Biochemist: The target is an Ig-like domain-containing protein from Streptomyces.

Target sequence: MPDRSRHQNLQPSSAADTHQVVQAVSTTVVTGSPSPSVTGEPVTFTATVSAAPPASGTPTGTVTFDFGDGTTPVVLPLTGGTATTGHACTVAAGCPYTVTANYNGDVNYATSSASIIQTVTPGQV

Starting minibinder sequence: SLELLIVTANINNRDDTIRFEFRFEDRNGQLLGFTTEIPKERFKEYIRPGESEPDAIIRFMNEIIDLLLRLLQ

The predicted pose of the binder on its target:
Amino acid sequence: MPDRSRHQNLQPSSAADTHQVVQAVSTTVVTGSPSPSVTGEPVTFTATVSAAPPASGTPTGTVTFDFGDGTTPVVLPLTGGTATTGHACTVAAGCPYTVTANYNGDVNYATSSASIIQTVTPGQV
Amino acid sequence: SLELLIVTANINNRDDTIRFEFRFEDRNGQLLGFTTEIPKERFKEYIRPGESEPDAIIRFMNEIIDLLLRLLQ
């Protein structure tokens, strides 16, 4: 098994000393609990990043959570393909309406993202 | 159960990928969005002999939809 014997089908022969990786496809899903939530209630958001077929393996790297409320996005590492963060909306006008988890890719996996609209109700107690 | 609302595919020239966007609605009316990118070079390899590019795009979309539905269950 020569690692560069396939110049004709993978690589131009002029690039003989360079190994190039074409990224595989990833998918991201995001969930929030509780959903719906009340104003001020912490919500746990979990992002899960998976290899899309035909790729297999567990993507690594980071996920950026954007809470859609003007707060600074949070960058977290994946552990076992997941990242978890908490967030609370303190005012109804600034509560997250669209929460996005952006997988930032790694050398093996292209980016992907997911978003949900978190429903927030006025405080009841 | 999830209802698929829209799927789009657009060229992402910055990263040399095809960007697919998917939108779903769950039984509670919650809207969900997903973006998946495939490098153009990998998409050329994904196309089967004799398959048109539009048919390969549809097949890829369906494979991603199936994966998303499994992950959201």

Structural biologist: Each verdict on binding is a prediction from a modelled interface, so structures and outcomes alike are computed, not measured.

Biochemist: Binder Pro39 rests on target Val22 and Gln23, and binder Phe60 on target Val25. Does Pro39Met/Phe60Leu strengthen or weaken the complex?

Structural biologist: It is predicted to weaken it. The mutant has no reliable docked structure, so neither substitution can be singled out.

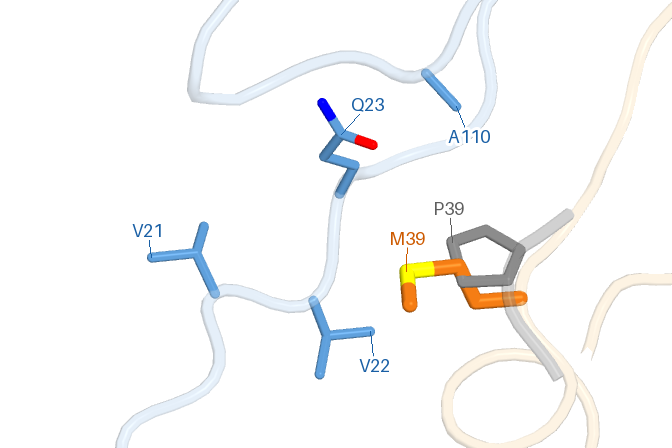
Pro39Met near target Val22, Gln23 and Ala110, with the old side chain gray, the new one orange and target residues blue. Dashes in these pictures mark polar contacts in a single prediction; the text counts only contacts that most of the models share.

Biochemist: Rank Asn12Ser/Glu25Thr/Gly33Arg/Thr36Ile against the parent. Binder Gly33 pairs backbones with target Ser115, Thr36 grazes the target around Thr27, and the other two make no steady contact.

Structural biologist: The parent is predicted to bind far more strongly. The mutant's placement is uncertain, leaving the cause open.

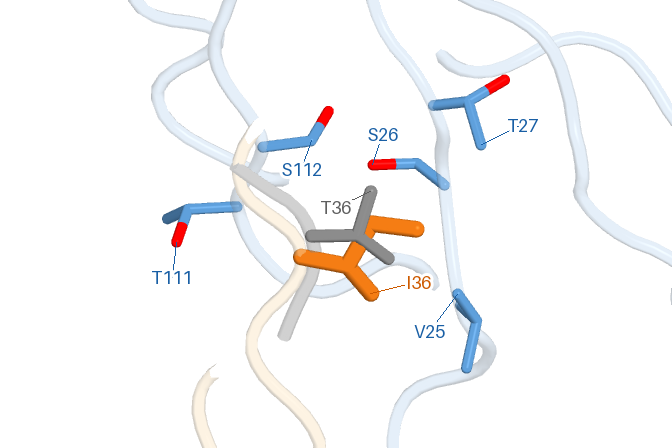
Thr36Ile overlaid on the parent's pose, near target Val25, Thr27 and Ser112.

Biochemist: Binder Gln30 hydrogen-bonds to target Ser35 and the backbone of Ile117. What does Gln30Lys do to affinity?

Structural biologist: It sharply reduces predicted affinity, and no dependable pose emerges. Glutamine's amide both donates and accepts hydrogen bonds, whereas lysine's side chain only donates, so it probably cannot satisfy the same partners.

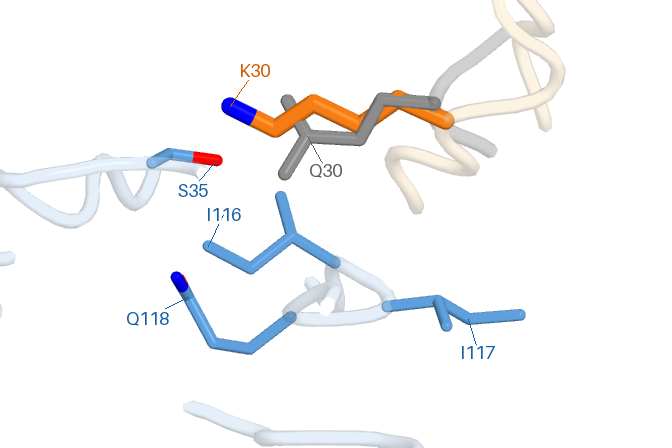
Gln30Lys overlaid on the parent's pose, near target Ser35 and Ile117.

Biochemist: Which way does Gly33Val/Glu41His shift affinity? Binder Gly33 has that backbone bond to target Ser115, and binder Glu41 lies against target Val22.

Structural biologist: Downward, with a large predicted drop. The modelled complex is too uncertain to show why.

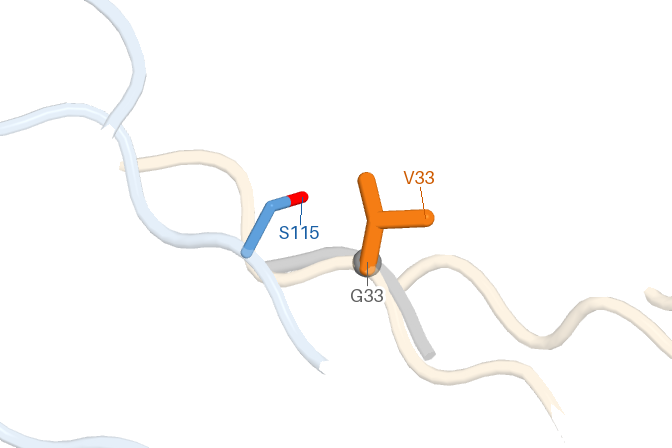
Gly33Val overlaid on the parent's pose, beside target Ser115.

Biochemist: Binder Leu31 touches target Ile117 and pairs backbones with it, while binder Glu37 skims target Val25, Ala110 and Thr111. If we make Leu31Tyr/Glu37Lys, do we lose affinity?

Structural biologist: Yes, predicted affinity falls steeply. The bulkier ring or the charge reversal could be responsible, but there is no trustworthy pose to consult.

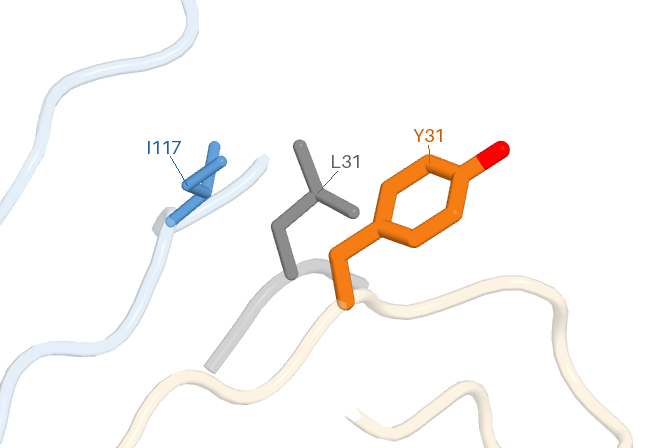
Leu31Tyr beside target Ile117.

Biochemist: Does Leu31Phe/Gly33Asn/Thr35Leu/Glu41Tyr strengthen or weaken the complex? The first three positions pair with the target backbone at Ile117, Ser115 and Ser113. Binder Thr35 makes a further hydrogen bond to that Ser113, and Glu41 meets target Val22.

Structural biologist: It weakens it, by prediction. Changing so much of the pairing strand may disturb it, though the mutant's contacts are unresolved.

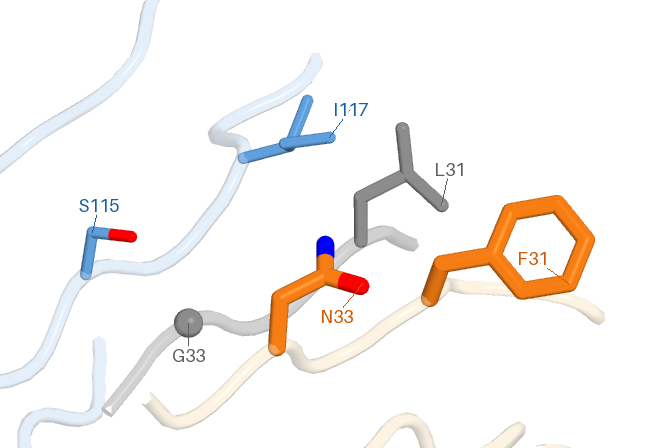
Gly33Asn and Leu31Phe beside target Ser115 and Ile117.

Biochemist: Rank Gln30Asn/Leu31Met/Phe34Ile/Leu68Phe against the parent. Binder Gln30 and Leu31 hold target Ile117, Phe34 covers target Thr28, Val29 and Ala114, and Leu68 brushes target Thr27 through Val29.

Structural biologist: The parent is expected to bind much more strongly. No convincing pose emerges, but the shorter asparagine might miss glutamine's hydrogen-bond partners.

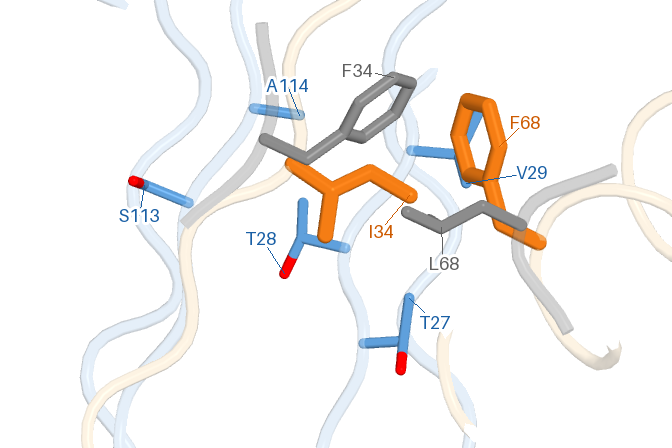
Phe34Ile and Leu68Phe near target Thr27, Val29 and Ala114.

Biochemist: What does Phe34Ile/Leu68Ile do to affinity? It replaces the same ring and leucine beside target Val29.

Structural biologist: It greatly raises predicted affinity, and this mutant becomes the parent. Binder Ile68 settles against target Val29, while Ile34 makes only light contact. Binder Thr36 gains a hydrogen bond to target Thr27, and binder Glu63 and Ile64 reach target Pro53 and Ala52. The two branched side chains may let strand and helix seat better, though neither earns the credit alone.

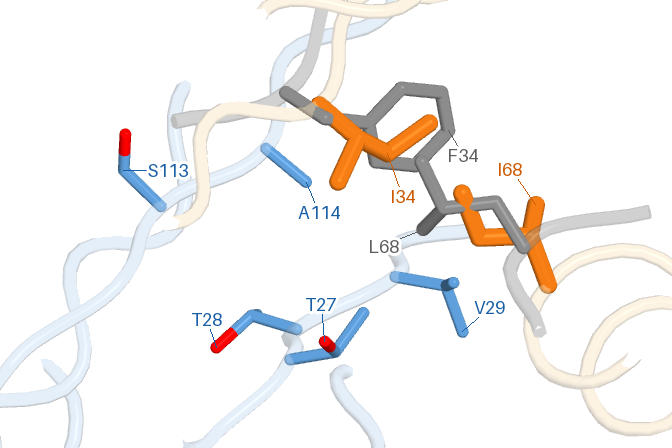
Phe34Ile/Leu68Ile near target Thr27, Val29 and Ala114.

Biochemist: Predict the direction for Glu3Pro/Gly33Val/Arg42Glu/Ile57Met. Binder Arg42 hydrogen-bonds to the backbone of target Val22 and Gln23, and Gly33 pairs with target Ser115. The others lack steady contacts.

Structural biologist: Downward; computed affinity drops. Binder Val33 keeps the backbone pairing, but Glu42 only grazes target Val22. Glutamate cannot donate arginine's hydrogen bonds, which plausibly contributes.

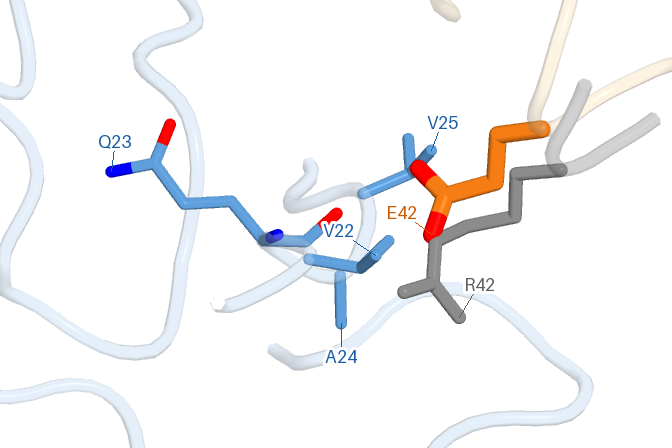
Arg42Glu beside target Val22 through Val25.

Biochemist: Binder Glu37 now just brushes target Val25. If we make Glu37Asn, do we lose affinity?

Structural biologist: No, the prediction is a gain, and this becomes the parent. Binder Asn37 hydrogen-bonds to both the backbone and side chain of target Thr111. A short, neutral amide seems to suit that polar site, outweighing some lost helix contacts.

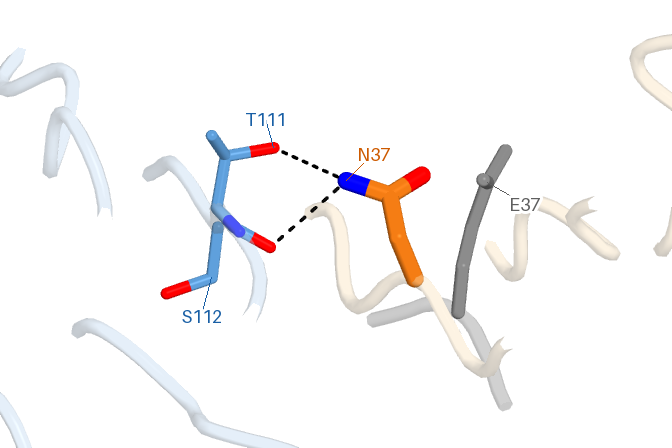
Glu37Asn beside target Thr111 and Ser112.

Biochemist: Does Thr36Asn/Arg42Tyr/Ile68Trp/Leu71Thr strengthen or weaken the complex? In the binder, Thr36 bonds to target Thr27, and Arg42 to target Val22 and Gln23. Ile68 now skims target Thr27 and Val29, and Leu71 lies on target Val29 and Ser50.

Structural biologist: It weakens the modelled complex greatly. Binder Trp68 spreads across target Thr27 through Val29, Thr48 and Ser50, Asn36 bonds to the backbone of target Thr28, Tyr42 meets target Val25, and Thr71 hardly touches. The binder shifts and loses its Asn37 bonds, perhaps displaced by tryptophan's bulk.

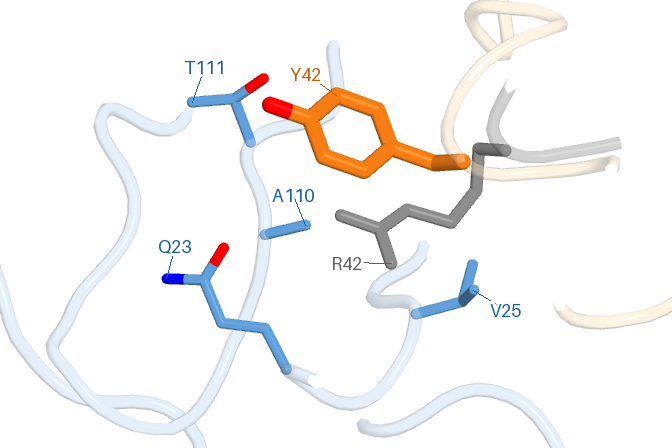
Arg42Tyr near target Gln23, Val25 and Thr111, with the parent overlaid on the new pose.

Biochemist: Rank Leu71Met/Leu72Gly against the parent. Both leucines cover target Val29, and the first also meets target Ser50.

Structural biologist: The parent is predicted to be stronger. Binder Met71 reaches more of the target, including Thr27, Thr48 and Val49, but binder Gly72 has no steady contact. Glycine probably costs both packing and helix stability.

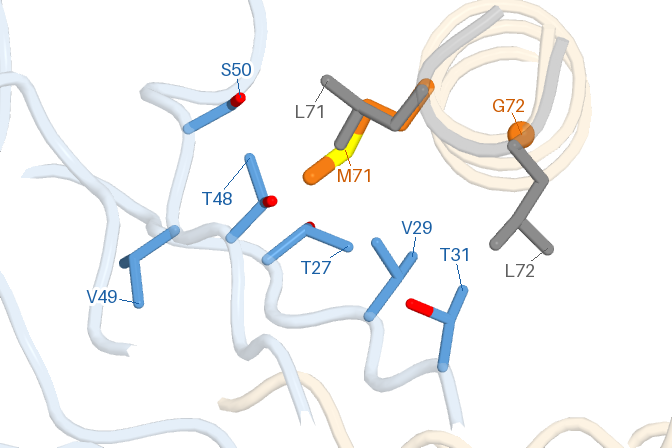
Leu71Met/Leu72Gly near target Val29, Thr48 and Ser50.

Biochemist: Binder Leu67 sits against target Thr27 and Ala52. What does Leu67Glu do to affinity?

Structural biologist: It reduces predicted affinity. Binder Glu67 touches target Thr27 and Pro53 and hydrogen-bonds to Ser50, but binder Thr36 loses its bond to target Thr27. The new bond probably cannot repay the cost of putting a charge where leucine packed.

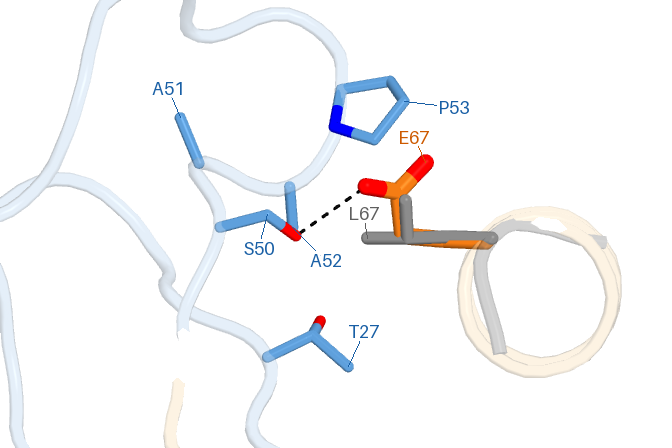
Leu67Glu among target Thr27, Ser50, Ala52 and Pro53.

Biochemist: Which way does Ile34Val/Pro39Ala/Glu63Gln/Leu67Lys shift affinity? In order, the parent residues meet target Ala114; Val22 and Gln23; Pro53, faintly; and Thr27 and Ala52.

Structural biologist: Far downward in the prediction, with no credible pose. Trimming two nonpolar side chains and charging another may erode the packing.

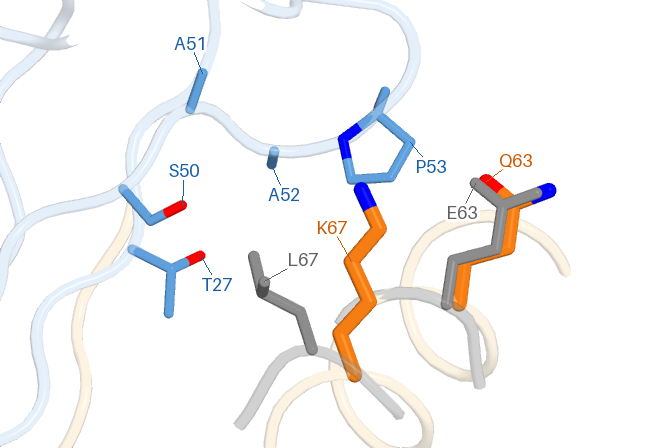
Leu67Lys and Glu63Gln overlaid on the parent's pose, near target Thr27, Ala52 and Pro53.

Biochemist: Binder Arg42 bonds to the target backbone at Val22 and Gln23, and binder Leu72 contacts target Val29. Do we lose affinity with Arg42Lys/Leu72Ala?

Structural biologist: Yes, the predicted loss is large. Binder Lys42 still touches target Val22 but lacks the hydrogen bonds, and Ala72 scarcely reaches target Val29. Both ends of the interface probably loosen.

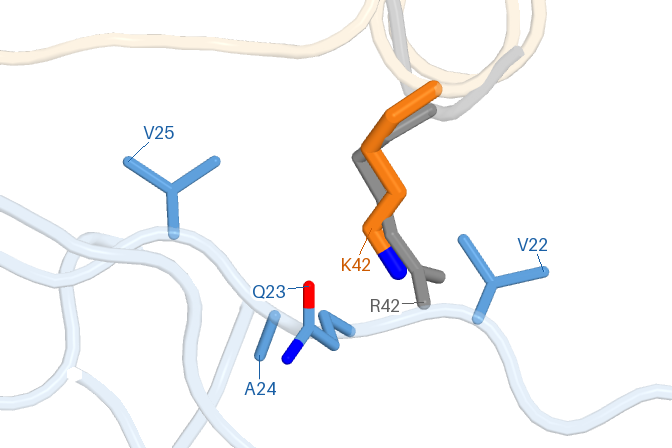
Arg42Lys beside target Val22 through Val25.

Biochemist: Binder Ile34 rests on target Ala114, and Ile68 lightly touches target Thr27 and Val29. Does Ile34Ala/Ile68Glu strengthen or weaken the complex?

Structural biologist: It is expected to weaken it. Both new residues make only glancing contact, and binder Gln30 and Thr36 lose their bonds to target Ser35 and Thr27. The isoleucines may supply nonpolar bulk that positions their neighbours.

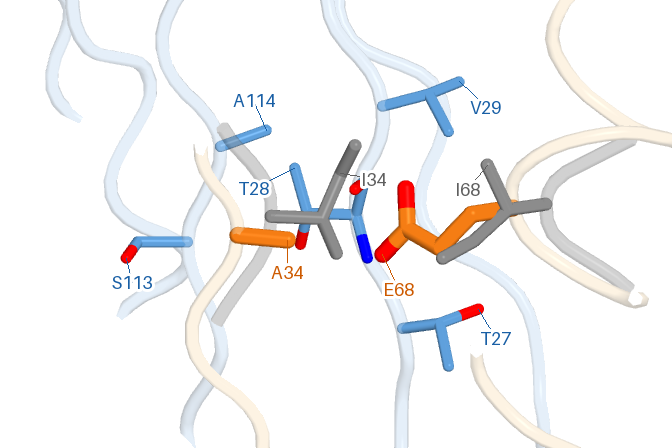
Ile34Ala/Ile68Glu near target Thr27, Val29 and Ala114.

Biochemist: Rank Leu32Phe/Thr35Phe/Ile64Ser/Ile68Leu against the parent. Binder Leu32 contacts target Ile116, Thr35 pairs with target Ser113, and both isoleucines graze the area around target Thr27.

Structural biologist: The parent is far ahead in predicted binding. Both phenylalanines keep those contacts, with Phe35 also lying on target Ser113 and Ala114. Binder Leu68 meets target Thr27, while Ser64 loses touch. Hydrogen bonds from binder Thr36 to target Thr27 and from Arg42 to target Val22 disappear, which may outweigh the added packing.

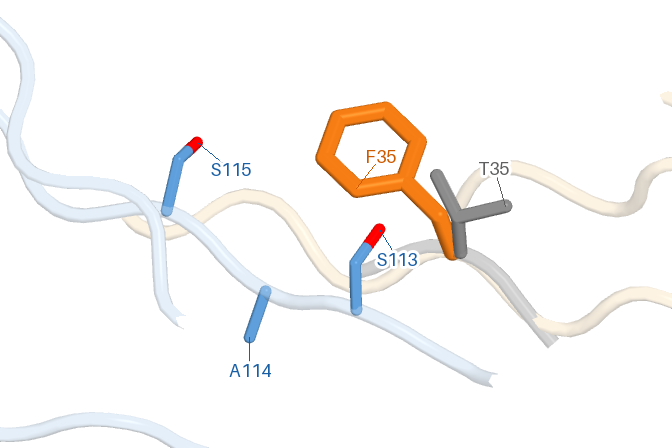
Thr35Phe beside target Ser113, Ala114 and Ser115.

Biochemist: What does Arg23Leu/Gly33Arg/Arg42Tyr/Lys44Arg do to affinity? Binder Gly33 pairs with target Ser115, Arg42 bonds to target Val22 and Gln23, and the other two have no steady contact.

Structural biologist: It raises predicted affinity, so this mutant is kept. Binder Tyr42 trades the hydrogen bonds for packing against target Val22, Ala24 and Val25, while binder Arg33 preserves the backbone pairing. Binder Pro39 and Tyr46 pick up target Ala110 and Pro54; binder Leu23 and Arg44 still lack steady contacts. The tyrosine ring plausibly suits that nonpolar patch, but it also appeared in a losing mutant and is never tested alone.

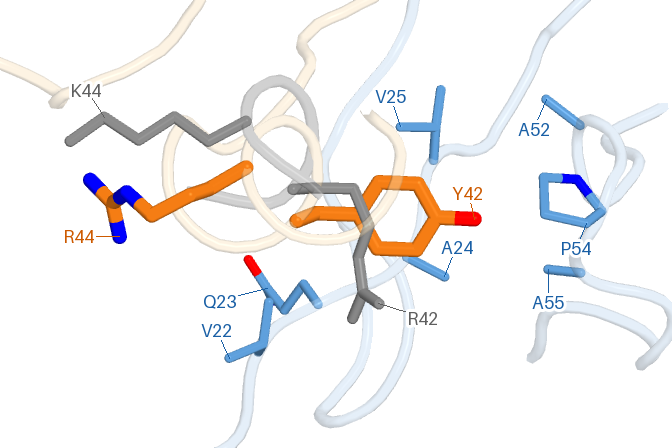
Arg42Tyr and Lys44Arg with target Val22, Ala24, Val25 and Pro54.

Biochemist: Which design is best overall?

Structural biologist: That one, predicted to bind far better than the start. It carries Arg23Leu/Gly33Arg/Phe34Ile/Glu37Asn/Arg42Tyr/Lys44Arg/Leu68Ile.

Final sequence: SLELLIVTANINNRDDTIRFEFLFEDRNGQLLRITTNIPKEYFREYIRPGESEPDAIIRFMNEIIDLILRLLQ

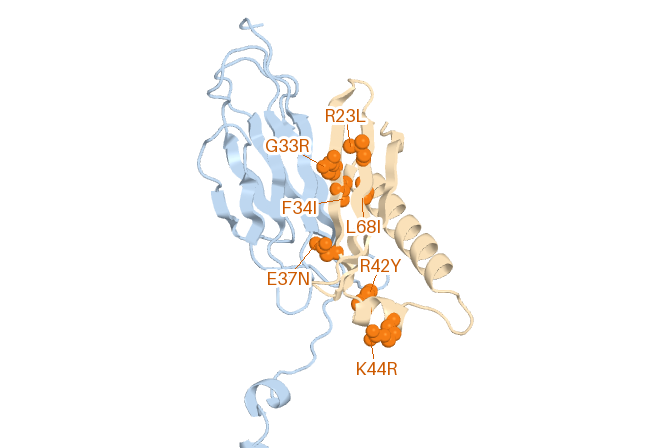
The final complex, with the target pale blue, the binder pale orange and side chains that differ from the start as orange spheres.

Biochemist: What does this target want from a binder?

Structural biologist: The predictions favor a strand whose positions 31, 33 and 35 pair backbones with target Ile117, Ser115 and Ser113; position 33 need not be glycine. Amides flank that pairing, with binder Gln30 bonding to target Ser35 and Ile117, and binder Asn37 to target Thr111.

They also favor aliphatic side chains facing target Thr27, Val29, Ser50 and Ala52: binder leucines at 67, 71 and 72, supported by the isoleucine pair at 34 and 68. The target loop from Val22 to Val25 is covered by binder Ile38, Pro39, Phe60 and position 42, where arginine offers hydrogen bonds and tyrosine offers packing.

The clearest things to avoid are lysine at binder position 30 and glutamate at 67. Combined substitutions also argue, less directly, against lysine or glutamate at 42, aromatic or acidic residues at 68, and a small residue at 72.